Scientist: The target is small ribosomal subunit protein uS10: MAKQKIRIRLKAYDHRILDQSAEKIVETAKRSGASVSGPIPLPTEKSVYTILRAVHKYKDSREQFEMRTHKRLIDIVNPTPQTVDALMRLDLPSGVDIEIKL

The starting nanobody is: EVQLVESGGGLVKPGGSLRLSCAASGFEFSLYSMAWFRQAPGKEREFVSAIRPVGSTEYARSVKGRFTISRDNAKNSLYLQMNSLRAEDTAVYYCAASNRIGARYYEEYFDYWGQGTLVTVSS

This is the structural model for those sequences.
């Protein structure tokens, strides 16, 4: 019989708040009696943005910005209704994008 | 395969009561947020009520105090007790389930839907 698990994908530009958030999730799940696998780092996603500037005095009219999206995966095994409720109540920093699925 | 099957709809006079049921299968019912939505003719589908896995509830303002949502995890069933029914409550009522944690009670939050049961409140 297949066991239910909750899969959580975390994304953030700031790896420090990402890891803090992952820790909160792991602790919350363990307190509810569930088992936890992870956090597992997933490949960092890079986006490069080029901004063109008006050219009149300068040879180099381009600026580039790199944004890195750090990612983590957490699986919660044998969750209970209390586990789901606790995850719903988590207060995570605004820089963290979280997807939680049953 | 996820299935949600509503029942209990029918014709009732204003001020009357009706109880809707939703039988669920194909998922671990005790872990899912469940909800009722309704759609009146010519209107968009609107939120009615929701119940979380641990039993906390939420109601649309228009039904609060008149409708009571409940769940029986042992029977994999969701219920809606509708009291003091009004003509404005006439609609097809839908049972919905979400496999998403942490989102709000918007229609997009719910991934699984029943076929609906018609409630008509009329003299």
């Amino acid at each position: 019989m297949a066991k239910q698990k909750i899969r959580i994908r975390l994304k953030a530009y700031d790896h420090r708040i990402l890891d803090q958030s992952a820790e909160k999730i792991v602790e919350t799940a363990k307190r509810s009696g569930a088992s936890v696998s992870g956090p597992i780092p997933l490949p960092t996603e890079k986006s490069v943005y080029t901004i063109l500037r008006a050219v009149h005095k300068y040879k180099d009219s381009r600026e580039q910005f790199e944004m890195r999206t750090h990612k983590r995966l957490i699986d919660i095994v044998n969750p209970t209704p209390q586990t789901v409720d606790a995850l719903m109540r988590l207060d995570l920093p605004s820089g963290v994008d979280i997807e939680i699925k049953l | 395969e996820v299935q949600l099957v509503e029942s209990g709809g029918g014709l009732v006079k204003p001020g009357g009561s009706l109880r809707l049921s939703c039988a669920a299968s194909g998922f671990e019912f005790s872990l899912y947020s469940m909800a009722w939505f309704r759609q009146a003719p010519g209107k968009e589908r609107e939120f009615v009520s929701a119940i979380r896995p641990v039993g906390s509830t939420e109601y649309a303002r228009s039904v609060k105090g008149r409708f009571t949502i409940s769940r029986d995890n042992a029977k994999n069933s969701l219920y809606l007790q509708m009291n003091s029914l009004r003509a404005e409550d006439t609609a097809v009522y839908y049972c919905a389930a979400s496999n998403r944690i942490g989102a709000r009670y918007y229609e997009e939050y719910f991934d699984y839907w029943g076929q609906g049961t018609l409630v008509t409140v009329s003299s």

Colleague: The structures and binding effects here are all computed estimates, which experiments would have to confirm.

Scientist: Numbering straight along each chain, with no antibody scheme, what does P53->S/G102->Y do for the binder?

Colleague: That design ranks worse, so the start remains our reference, the best so far. In CDR2, P53 rests against the target's helix at P81 and V84, while G102 in CDR3 grazes target M88. The variant cannot be placed reliably. Serine may give up a nonpolar fit, or tyrosine may crowd the helix, but the effects can't be separated.

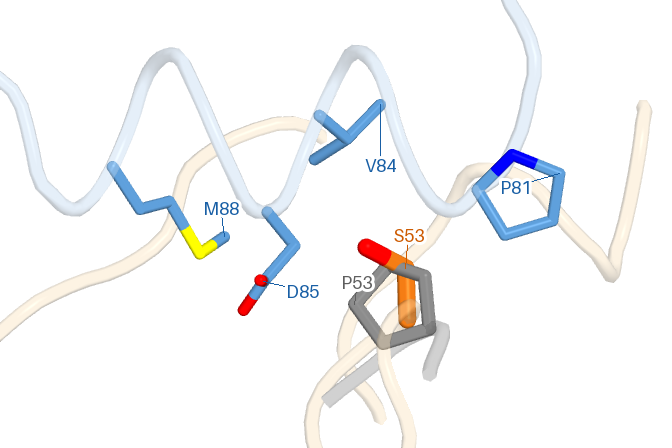
P53->S is overlaid on the reference pose near target P81, V84, D85 and M88, with the old side chain gray, the new one orange and target residues blue. Only one of the repeated predictions is pictured each time, with dashes for its possible hydrogen bonds; a bond that most other predictions lack is treated as absent in the text.

Scientist: What about S56->R in CDR2?

Colleague: It ranks better and becomes the reference. Serine has no consistent contact with the target, whereas arginine reaches toward target R89. Both arginines are positive and would ordinarily repel, so this contact doesn't explain the gain.

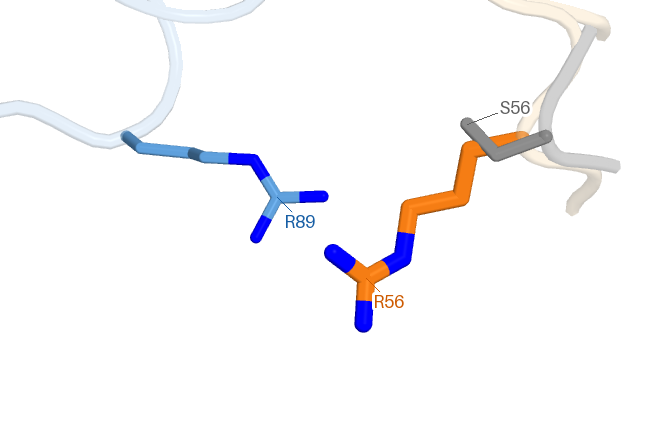
S56->R is shown with target R89.

Scientist: How does S30->D/V54->G fare?

Colleague: Far worse than the reference. S30 in CDR1 only brushes target P81, but V54 in CDR2 lies against target P81 and D85. No dependable binding arrangement emerges after the swaps. Glycine removes the valine side chain and may loosen the loop, while aspartate brings a charge near a nonpolar ring. Either could contribute.

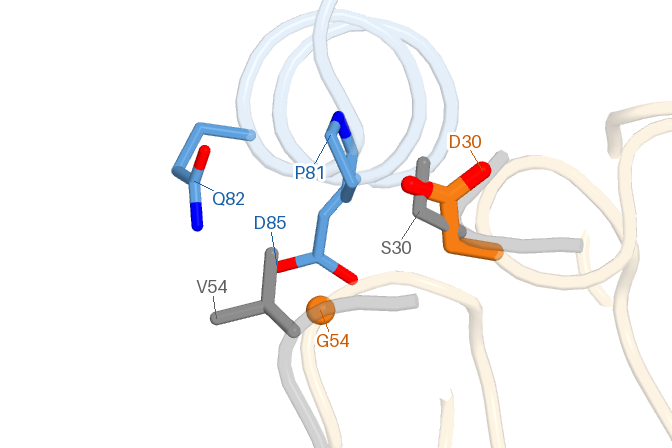
V54->G and S30->D appear with target P81, Q82 and D85.

Scientist: And L31->V in CDR1?

Colleague: The design ranks far worse. L31 nestles among target Q4, P79, T80, P81, V84 and L102, where loops meet the start of the helix. With valine, the binder's placement becomes uncertain. Valine is also hydrophobic, but it is shorter and branches next to the backbone, so it probably cannot reach across the same patch.

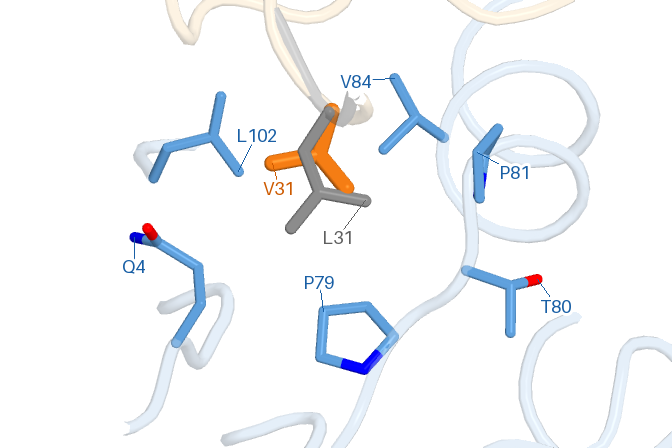
L31->V is overlaid on the reference pose among target Q4, P79, T80, P81, V84 and L102.

Scientist: What happens with E28->N, in the same loop?

Colleague: The ranking is essentially unchanged, and the reference keeps E28. Glutamate and asparagine both just skim target Q4, which suggests that the negative charge matters little at this edge of the interface.

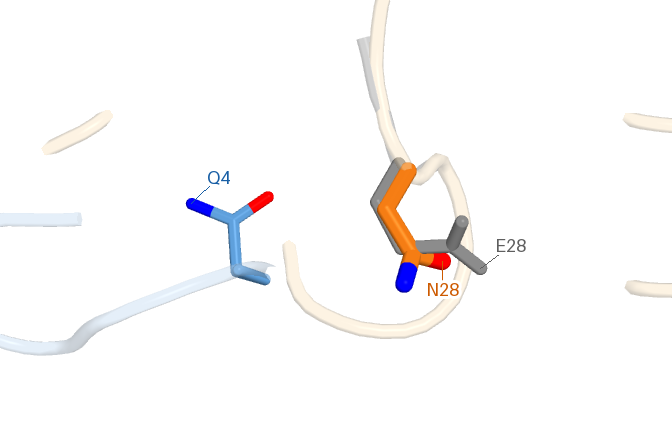
E28->N is shown beside target Q4.

Scientist: Where does S30->I land?

Colleague: It ranks far worse. The binder's serine makes only glancing contact with target P81, yet the isoleucine design has no trustworthy pose. That light contact doesn't account for so large a drop. Perhaps a bulky, branched side chain crowds the site or changes the shape of CDR1 beside L31.

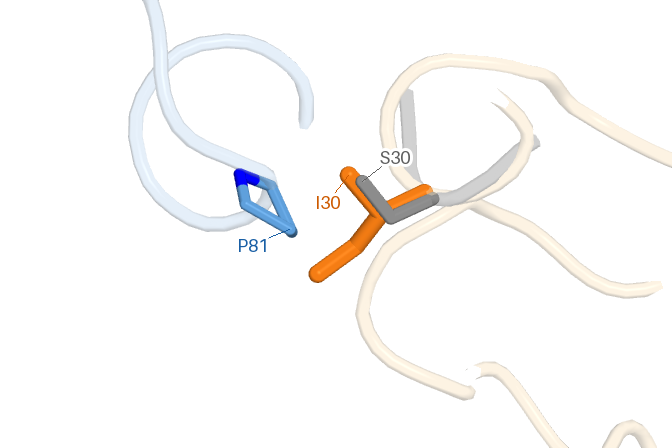
S30->I is overlaid on the reference pose next to target P81.

Scientist: What does Y32->I do in CDR1?

Colleague: This one ranks far worse too. Y32 leans on L102, the target's last residue, and with isoleucine the complex is no longer predicted with confidence. The broad aromatic ring may cover that leucine in a way a compact aliphatic group cannot.

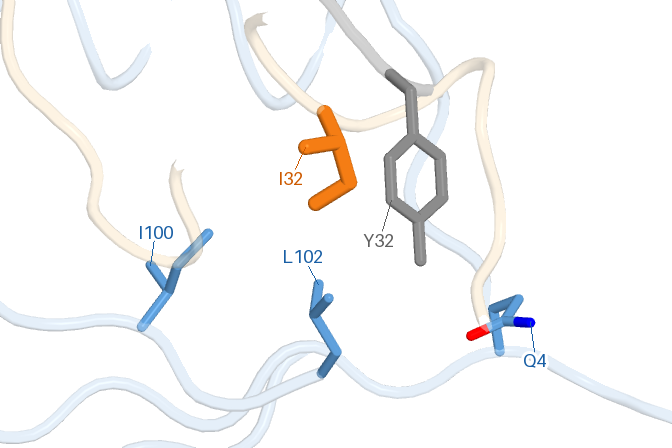
Y32->I appears with target Q4, I100 and L102.

Scientist: How about N99->L in CDR3?

Colleague: It ranks worse. The backbone of binder N99 hydrogen-bonds to the backbone of target L102. Leucine instead makes nonpolar contacts with target V84, I100 and L102, and the binder shifts. Binder E28, V54 and I101 gain contact with target Q4, Q82 and I8, respectively, and binder R100 moves away from the like charge of target K101. However, binder L31 loses target Q4 and L102. The new packing apparently doesn't repay the loss of the backbone bond and of L31's fit.

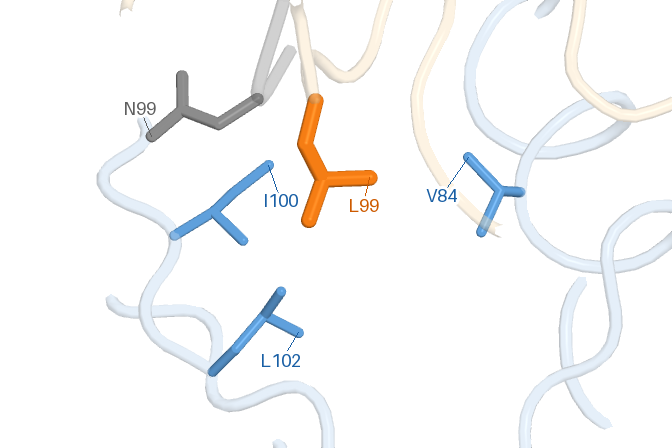
N99->L is shown with target V84, I100 and L102, with the old binder overlaid on the new pose.

Scientist: Back in CDR2, what comes of R52->L?

Colleague: A worse ranking, so it isn't kept. Arginine and leucine both sit against target M88, and the contacts alone don't explain the difference. Target D85 is nearby, so a wholly nonpolar side chain may suit this spot less well.

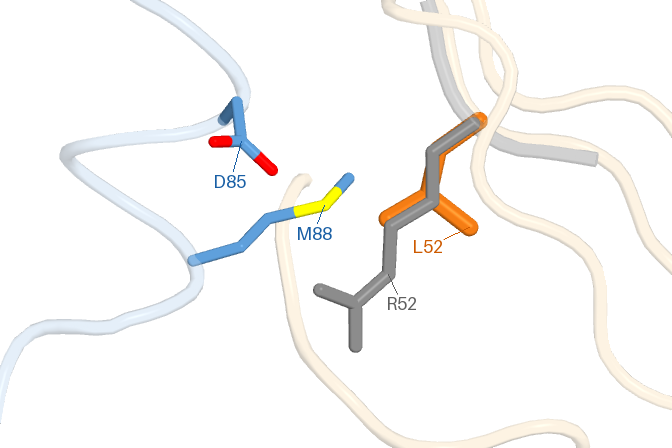
R52->L is drawn with target D85 and M88.

Scientist: And Y32->M in CDR1?

Colleague: Methionine ranks far worse. Where tyrosine meets target L102, this variant offers no reliable pose to inspect. With both a flexible and a branched hydrophobic replacement faring poorly, the position seems to need something particular to tyrosine, perhaps its flat ring.

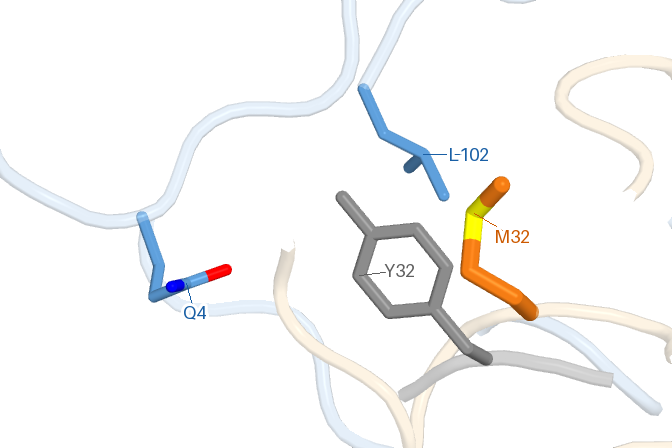
Y32->M is shown near target Q4 and L102.

Scientist: What is the result of R52->F in the binder?

Colleague: It ranks far worse. Arginine lies along target M88, but the phenylalanine design has no well-defined placement. Aromatic rings often pair well with methionine, yet a rigid, nonpolar ring may be hard to accommodate between target M88 and the charged D85.

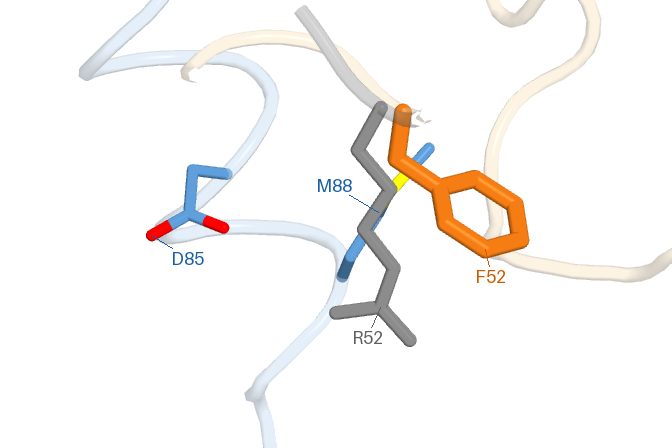
R52->F is overlaid on the reference pose by target D85 and M88.

Scientist: How does S98->G/G102->A in CDR3 compare?

Colleague: The pair ranks better, and both swaps join R56 in the reference. Before and after, binder position 98 only grazes target L102, and binder position 102 only grazes target M88. What changes is that binder R100 now rests against target E99, an opposite charge. The swaps may let CDR3 settle more comfortably along the target's strand, though neither can be credited alone.

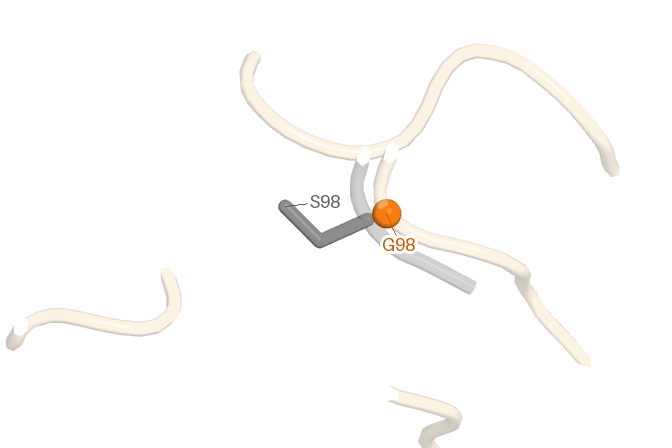
S98->G is shown with no target residue close enough to draw.

Scientist: What about L31->N/N99->D, across CDR1 and CDR3?

Colleague: Against the new reference, it ranks far worse. Binder L31 fills the largely nonpolar patch around target P81 and V84, and binder N99 makes the backbone bond to target L102. The variant's contacts are too uncertain to read. Asparagine is probably too polar for that patch, and aspartate could be repelled by the target's terminal carboxylate, but their shares are unknown.

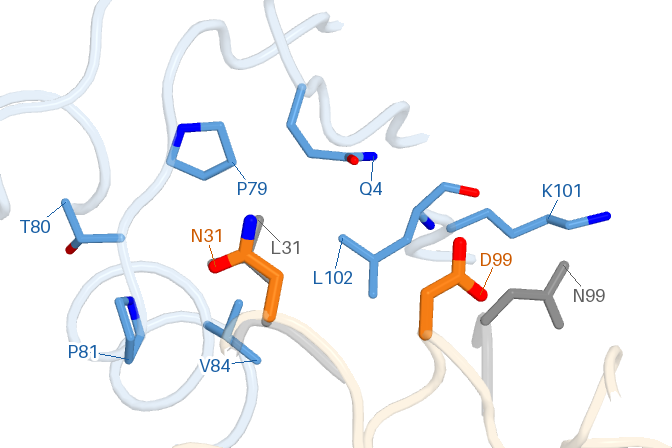
L31->N/N99->D is overlaid on the reference pose with target Q4, P79, T80, P81, V84, K101 and L102.

Scientist: And the binder swaps V54->A/A102->P?

Colleague: Together they rank far worse. In the reference, V54 contacts target P81 and D85, and A102 lightly touches target M88. The variant finds no convincing pose. Alanine may be too small to cover the helix, or proline may force an unsuitable bend in CDR3.

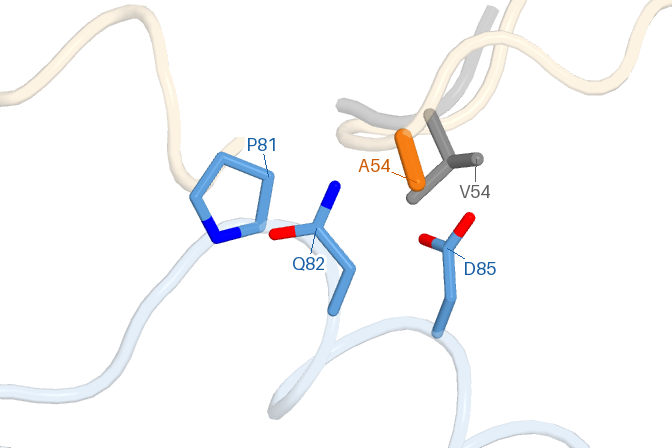
V54->A appears with target P81, Q82 and D85.

Scientist: How does the binder do with Y32->V/R100->N?

Colleague: That design ranks far worse, leaving the reference as it is. Y32 covers target L102, while R100 lies against target E99 and K101 and forms a salt bridge with that glutamate. The new complex is uncertain, but valine lacks the ring, and asparagine lacks arginine's reach and charge. Given the other swaps at position 32, losing tyrosine might be enough to explain the drop.

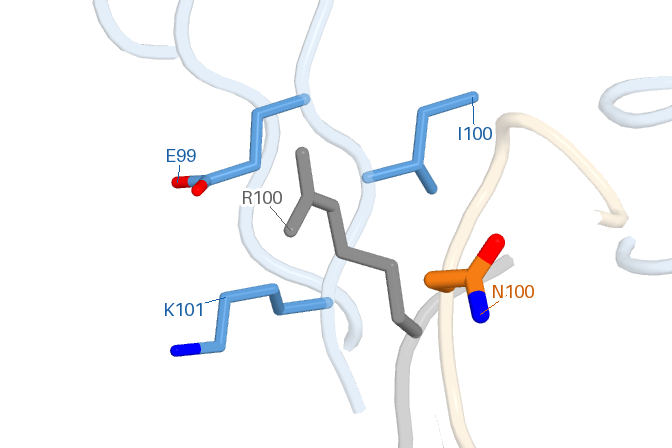
R100->N is overlaid on the reference pose beside target E99, I100 and K101.

Scientist: What does R52->N do in CDR2?

Colleague: It ranks far better and takes over as the reference. Asparagine keeps the contact with target M88 and adds a hydrogen bond to target D85. Binder R56 now lies against target D85 and R89, and binder I101 reaches target L87. Set beside leucine and phenylalanine, this suggests that a compact polar group suits the site, satisfying the aspartate while letting neighboring residues approach the helix.

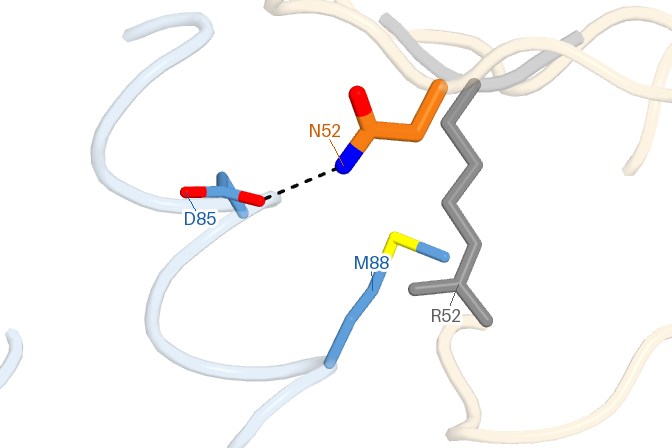
R52->N is shown with target D85 and M88.

Scientist: Which design is best overall?

Colleague: The one carrying R52->N/S56->R/S98->G/G102->A, which ranks far better than the start and has a confidently predicted interface. Its sequence is: EVQLVESGGGLVKPGGSLRLSCAASGFEFSLYSMAWFRQAPGKEREFVSAINPVGRTEYARSVKGRFTISRDNAKNSLYLQMNSLRAEDTAVYYCAAGNRIAARYYEEYFDYWGQGTLVTVSS

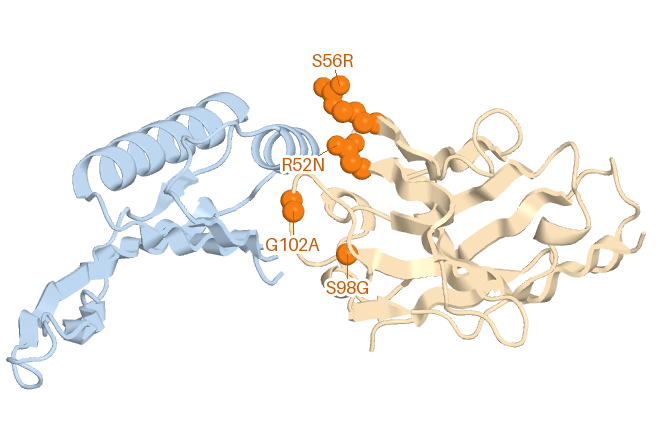
The whole final complex has the target in pale blue and the binder in pale orange, with side chains that differ from the start as orange spheres.

Scientist: So what does this target want from a binder?

Colleague: The predictions favor a hydrophobic center with well-placed polar partners around it. In CDR1, that means leucine at 31 for the patch around target P81 and V84, and tyrosine at 32 against target L102.

Along the target's helix, they favor binder N52 hydrogen-bonding to target D85, and binder R56, which ends up in a salt bridge with that same aspartate despite the nearby target R89. Binder P53 and V54 supply nonpolar contact around target P81, although they are only changed in paired swaps, and binder Y105 meets target M88.

In CDR3, N99 and I101 make backbone bonds to target L102 and I100, while R100 pairs with target E99. The side chain of binder I101, never swapped here, sits among target I6, V84, L87 and M88. Glycine at binder position 98 and alanine at 102 are favored as a pair.

For predicted binding, the changes to avoid in the binder are shortening L31, replacing Y32 with an aliphatic residue, and putting bulky hydrophobic groups at 30, 52 or 99.